Our target is a MarR family DNA-binding transcriptional regulator from Actinomycetes: MVTTDSPVPHLRDLLQVMAVRQQWFERSMATALGIDRTGLEVVYHLIARGPSTPTDLARAAGLSTAATAQVLKRLEAGGHIRRAKHDSDRRKMVIAVDPGTEALANRYVAPVIEGLDGLLGAADADTREKISSFLRGVADVYTRALPEHPATGAP

We start from this 92-residue minibinder: SEEEIARYRRQAQILLSLVVAMQFSDDAEVREEGKSILSAVASAVKESGNEALRSVFIEQAEKKKEHAKFYDDEPGKRAVALLDSALELLRS

The site is largely helical, bordered by strands and loops. The binder's first helix lies along the target from Pro99 to Asp117, while its third helix and the following loop reach the target's Pro51, Arg82 and Val94. Every structure and binding outcome here is a prediction from a modeled interface, not a measurement.

Following L18R+A21L, the complex is predicted to be far less stable than with the starting design, our current lead. In the first helix, Leu18 only grazes the target's Ala103, while Ala21 rests against its Pro99. The variant cannot be placed reliably. Leucine may be too bulky beside that proline, though the arginine could also be responsible.

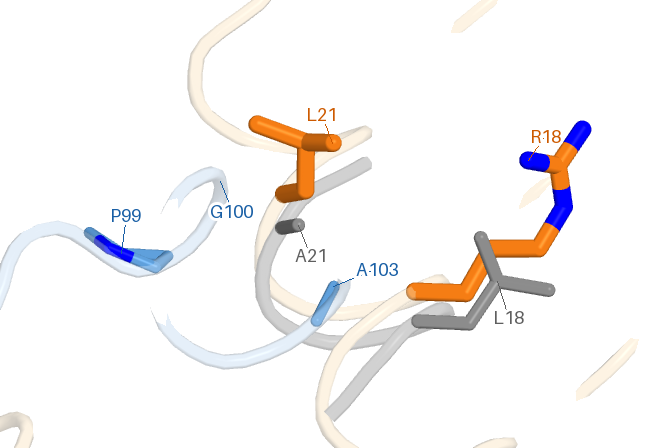
A21L+L18R near target Pro99 and Ala103, with old side chains gray, new ones orange and target residues blue. Only one of the repeated predictions is pictured each time, with dashes for its possible hydrogen bonds; the discussion ignores those that don't recur across predictions.

Owing to K63E+F70Q, the modeled complex weakens. In the third helix, Glu63 loses the lysine's hydrogen bond to the backbone of target Ala48. Gln70 still meets the target's Pro51 and gains hydrogen bonds to its Lys85 backbone, but gives up the phenylalanine's contacts with Asp87 and Val94. The new bonds apparently don't repay those losses.

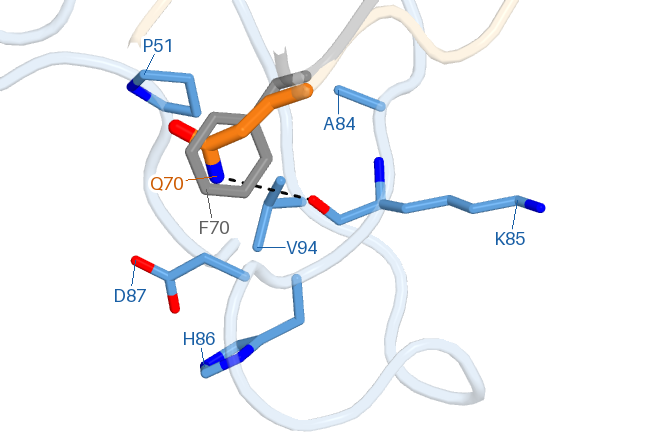
F70Q among target Pro51, Lys85, Asp87 and Val94.

A note on E3D+A21I: predicted binding goes down sharply. Glu3 only skims the target around Asp117, and no dependable arrangement emerges for the variant. Again a larger side chain replaces Ala21, suggesting limited room against target Pro99.

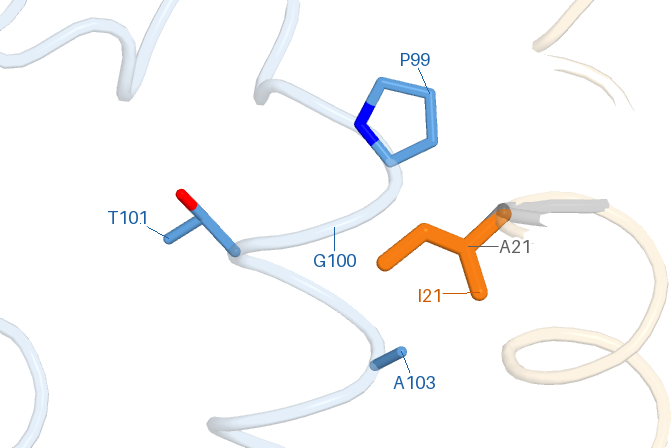
A21I, laid onto the earlier design's pose, near target Pro99 and Gly100.

On the matter of Q13R+S17D, expected binding suffers badly. Gln13 hardly reaches the target's Asn106, but Ser17 hydrogen-bonds to it and nestles against target Glu102 and Ala103. The new contacts are uncertain, but an aspartate there could be repelled by Glu102.

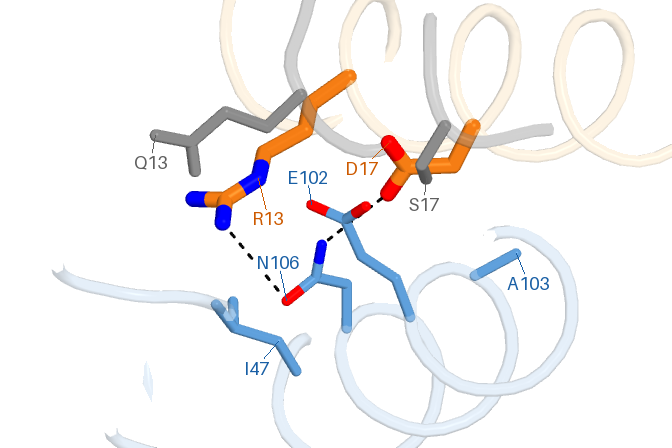
S17D+Q13R beside target Glu102, Ala103 and Asn106.

The E3Y+A6S variant is predicted to engage the target more strongly than the current lead. Where Glu3 made only glancing contact, Tyr3 lies against the target's Asp117 and Gly121 and hydrogen-bonds to the Asp117 backbone. Ser6, like the alanine, just brushes that aspartate, and the binder's Arg10 loses its salt bridge to it. Replacing a negative charge with a broad ring near an acidic residue plausibly outweighs that loss. We carry both mutations forward.

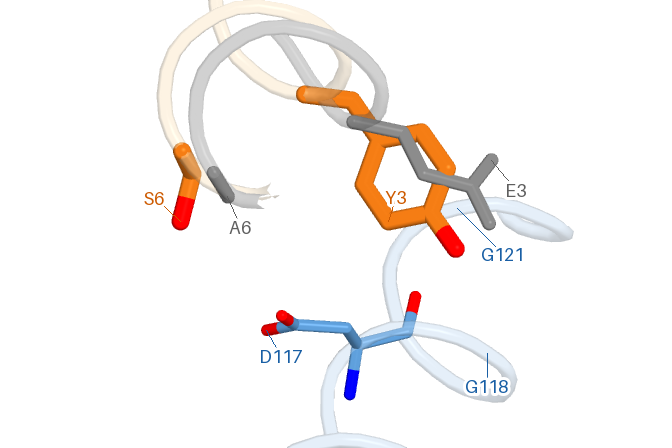
E3Y+A6S beside target Asp117, Gly118 and Gly121.

Computed against the current lead, R10S+L18K is positive for binding. Arg10 leaned on target Ile113, which Ser10 scarcely reaches, and Lys18 stays as marginal as the leucine near target Ala103. These contacts don't explain the gain. We keep both mutations, and in this new lead Tyr3 sits against the target's Leu120, Gly121 and Arg128, while Ser6 hydrogen-bonds to its Asp117.

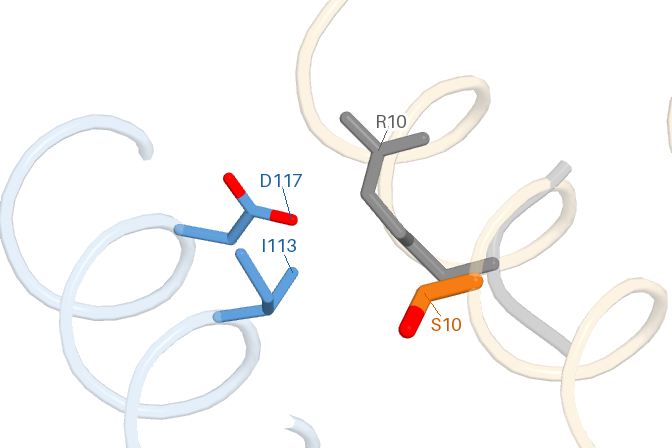
R10S near target Ile113 and Asp117.

Following S17R+A21N, the modeled complex is much less stable. Two small residues, one bonded to target Asn106 and one touching target Pro99, both grow, and the binder finds no convincing position. Crowding along the first helix is a reasonable guess.

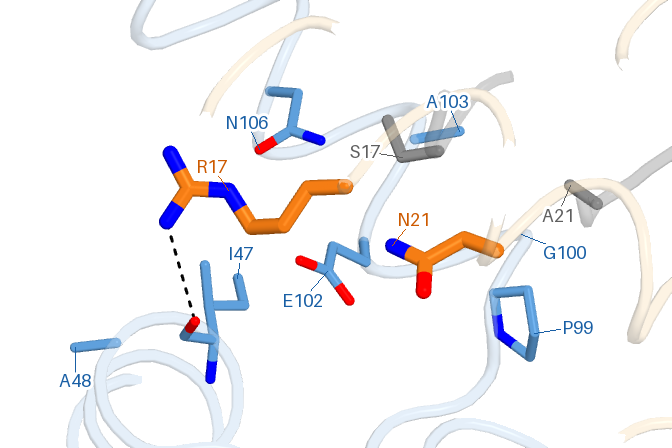
S17R+A21N facing target Pro99, Glu102, Ala103 and Asn106.

Owing to Y3W+F24Y, the complex is expected to weaken. Trp3 retains the tyrosine's contacts with target Gly121 and Arg128 but loses Leu120, so the larger ring may fit less well. Tyr24 covers the target's Arg82 and Pro99 as the phenylalanine did, although we can't rule out a cost from its hydroxyl.

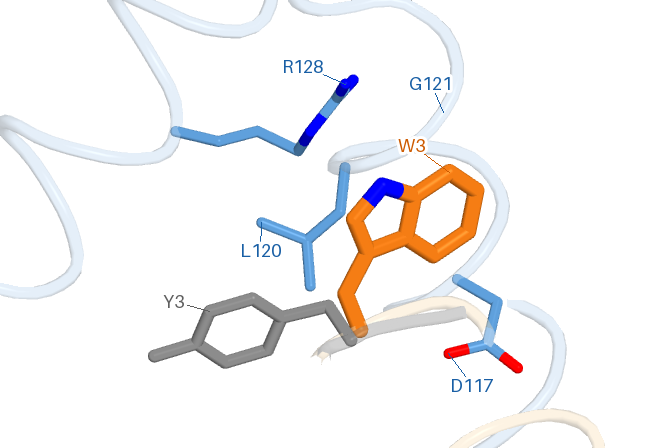
Y3W, with the old binder laid onto the new pose, near target Leu120, Gly121 and Arg128.

A note on S10E+F24Y: computed binding drops steeply. Ser10 was at the fringe of target Ile113, and Phe24 against target Arg82 and Pro99; the variant has no trustworthy placement. Since Tyr24 kept its contacts in the previous design, suspicion falls on Glu10, which would bring negative charge near the target's Glu114.

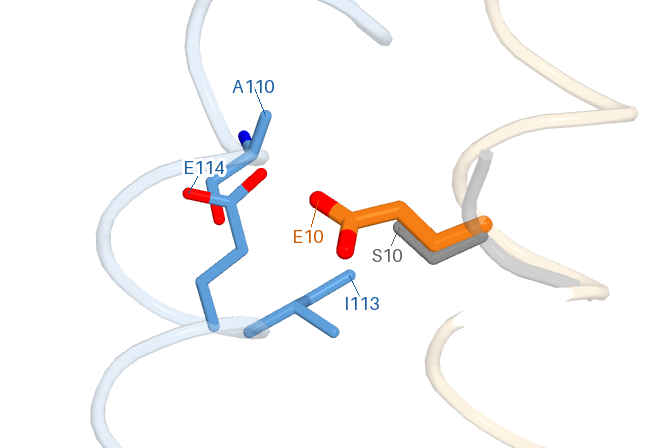
S10E near target Ala110, Ile113 and Glu114.

On the matter of K64L+F70Y, predicted binding suffers heavily. Leucine cannot reproduce Lys64's salt bridge to target Glu102, and tyrosine adds a hydroxyl where Phe70 fits against the target's Pro51, His86 and Val94. Either could hurt, and the model is too uncertain to show new contacts.

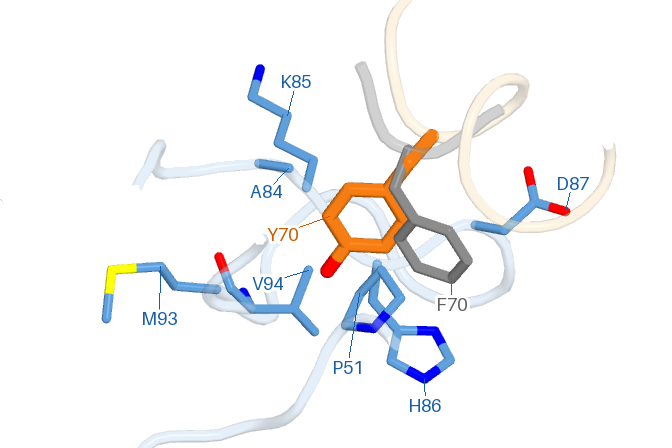
F70Y, laid onto the earlier design's pose, among target Pro51, His86 and Val94.

The S17Y+F70M variant is modeled as engaging the target far less strongly than the current lead. Tyr17 keeps the serine's neighbors but not its hydrogen bond to target Asn106. Met70 stays on the target's Pro51, trading His86 and Val94 for Asp87 and a backbone hydrogen bond with Lys85, which the binder's Asp72 now also touches. Meanwhile, binder Ile14 leaves target Asn106, and binder His67 leaves target Gly50 and Pro51, suggesting a disturbance across both helices.

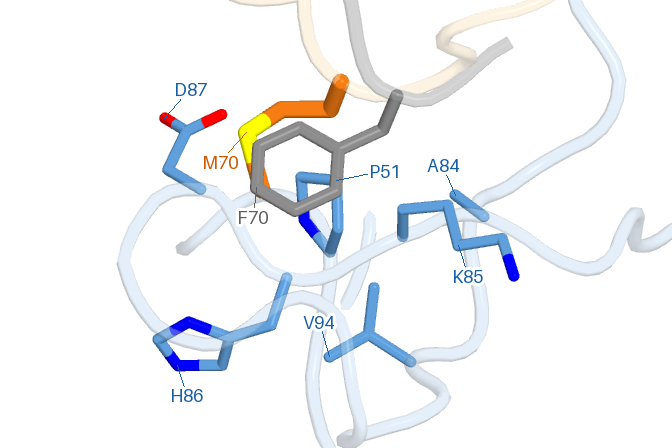
F70M among target Pro51, Lys85, His86, Asp87 and Val94.

Computed against the current lead, Y3L+S6H is roughly flat for binding. Of the tyrosine's target partners, Leu3 keeps only Leu120, and His6 drops the serine's bond to target Asp117. Binder Phe70 also loses target His86. However, the binder's Arg7 now meets Asp117 and hydrogen-bonds to its backbone, perhaps compensating. We keep neither mutation.

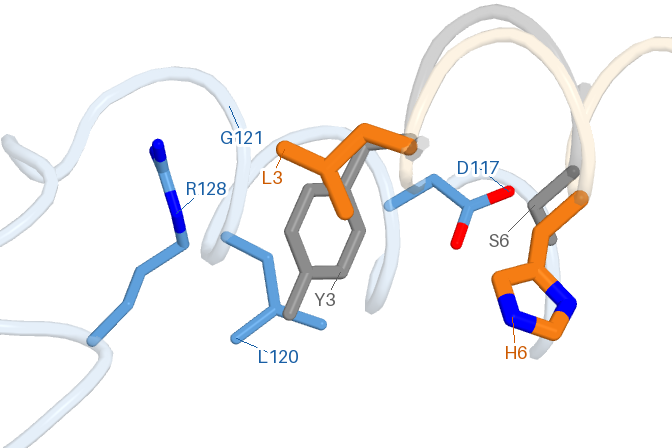
Y3L+S6H near target Asp117, Leu120, Gly121 and Arg128.

Following Y3E+K64Q, the complex is predicted to be far less stable. The ring against the target's Leu120, Gly121 and Arg128 is gone, as is the positive charge paired with its Glu102. No reliable arrangement remains, plausibly because two separate anchors go at once.

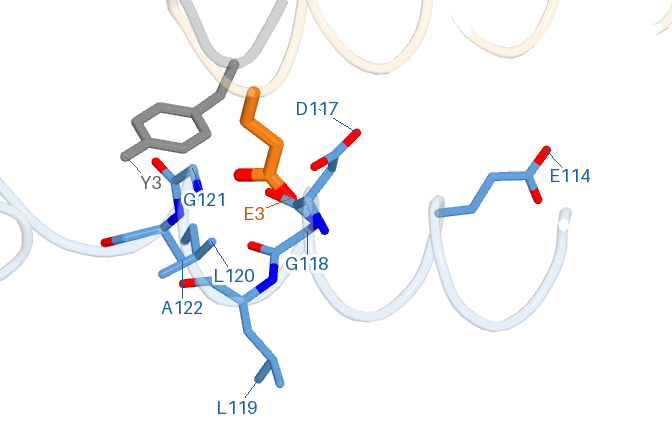
Y3E, laid onto the earlier design's pose, near target Asp117, Leu120 and Gly121.

Owing to S6A+K64N, the computed complex weakens greatly. Ala6 loses the hydrogen bond to target Asp117, and Asn64 the salt bridge to target Glu102. Binder Tyr3 slips from the target's Leu120 and Arg128 onto Asp117, and binder Phe70 parts from target His86. Every Lys64 replacement so far fares poorly, which points to its charge, though each comes with another mutation.

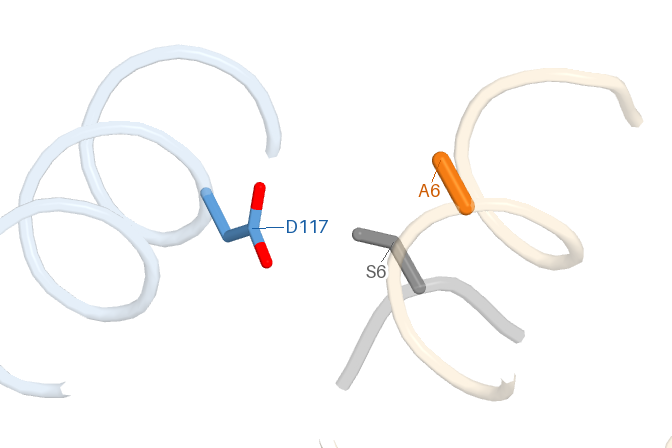
S6A beside target Asp117.

A note on Y3L+D73L: expected binding falls a long way. Leu3 meets the target's Glu114 and Gly118 instead of the tyrosine's partners, and binder Ile14 loses target Ala110. In the binder's loop, Leu73 forfeits the aspartate's salt bridge to target Arg82. Because Leu3 was tolerated alongside His6, that missing bridge is the likelier cause.

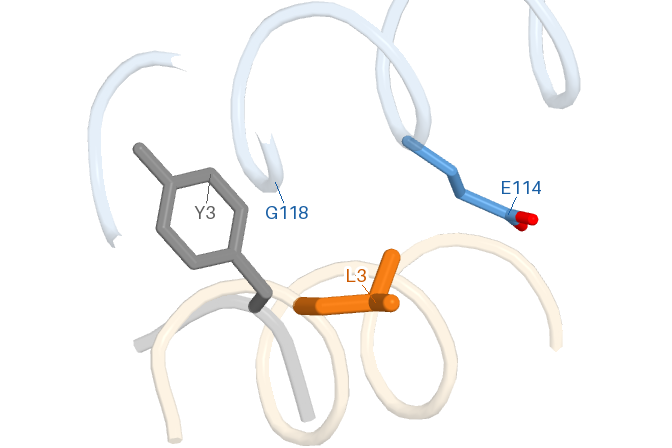
Y3L, with the old binder laid onto the new pose, near target Glu114 and Gly118.

The best design therefore carries E3Y+A6S+R10S+L18K and is predicted to bind far better than the start: SEYEISRYRSQAQILLSKVVAMQFSDDAEVREEGKSILSAVASAVKESGNEALRSVFIEQAEKKKEHAKFYDDEPGKRAVALLDSALELLRS

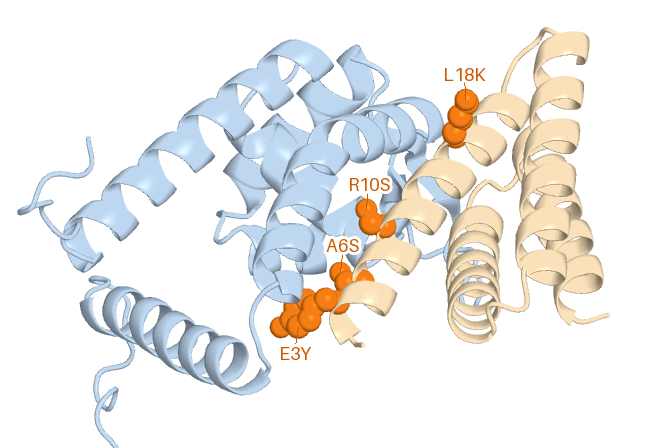
The final complex, with the target pale blue, the binder pale orange and side chains that differ from the start as orange spheres.

So what does this target want? The mutations come in pairs, so individual roles remain inferences. Along the binder's first helix, the predictions favor Tyr3 against the target's Leu120, Gly121 and Arg128, with Ser6 bonding to its Asp117, although leucine and histidine together do about as well. They favor Ser10 with Lys18 at the margins, and small residues in the middle: Ser17 bonding to target Asn106, and Ala21 against target Pro99. The binder's nonpolar Ile14 and Phe24 flank that stretch.

In the third helix and loop, they favor Phe70 against the target's Pro51, His86 and Val94, a positive Lys64 for target Glu102, and a negative Asp73 for target Arg82. The binder's His67 and Tyr71 add ring contacts, and its Asp72 pairs with target Arg90, though none of these was varied. The predictions argue against enlarging binder positions 17 and 21, placing acids at 3, 10 or 17, replacing Phe70, or giving up the salt bridges at 64 and 73.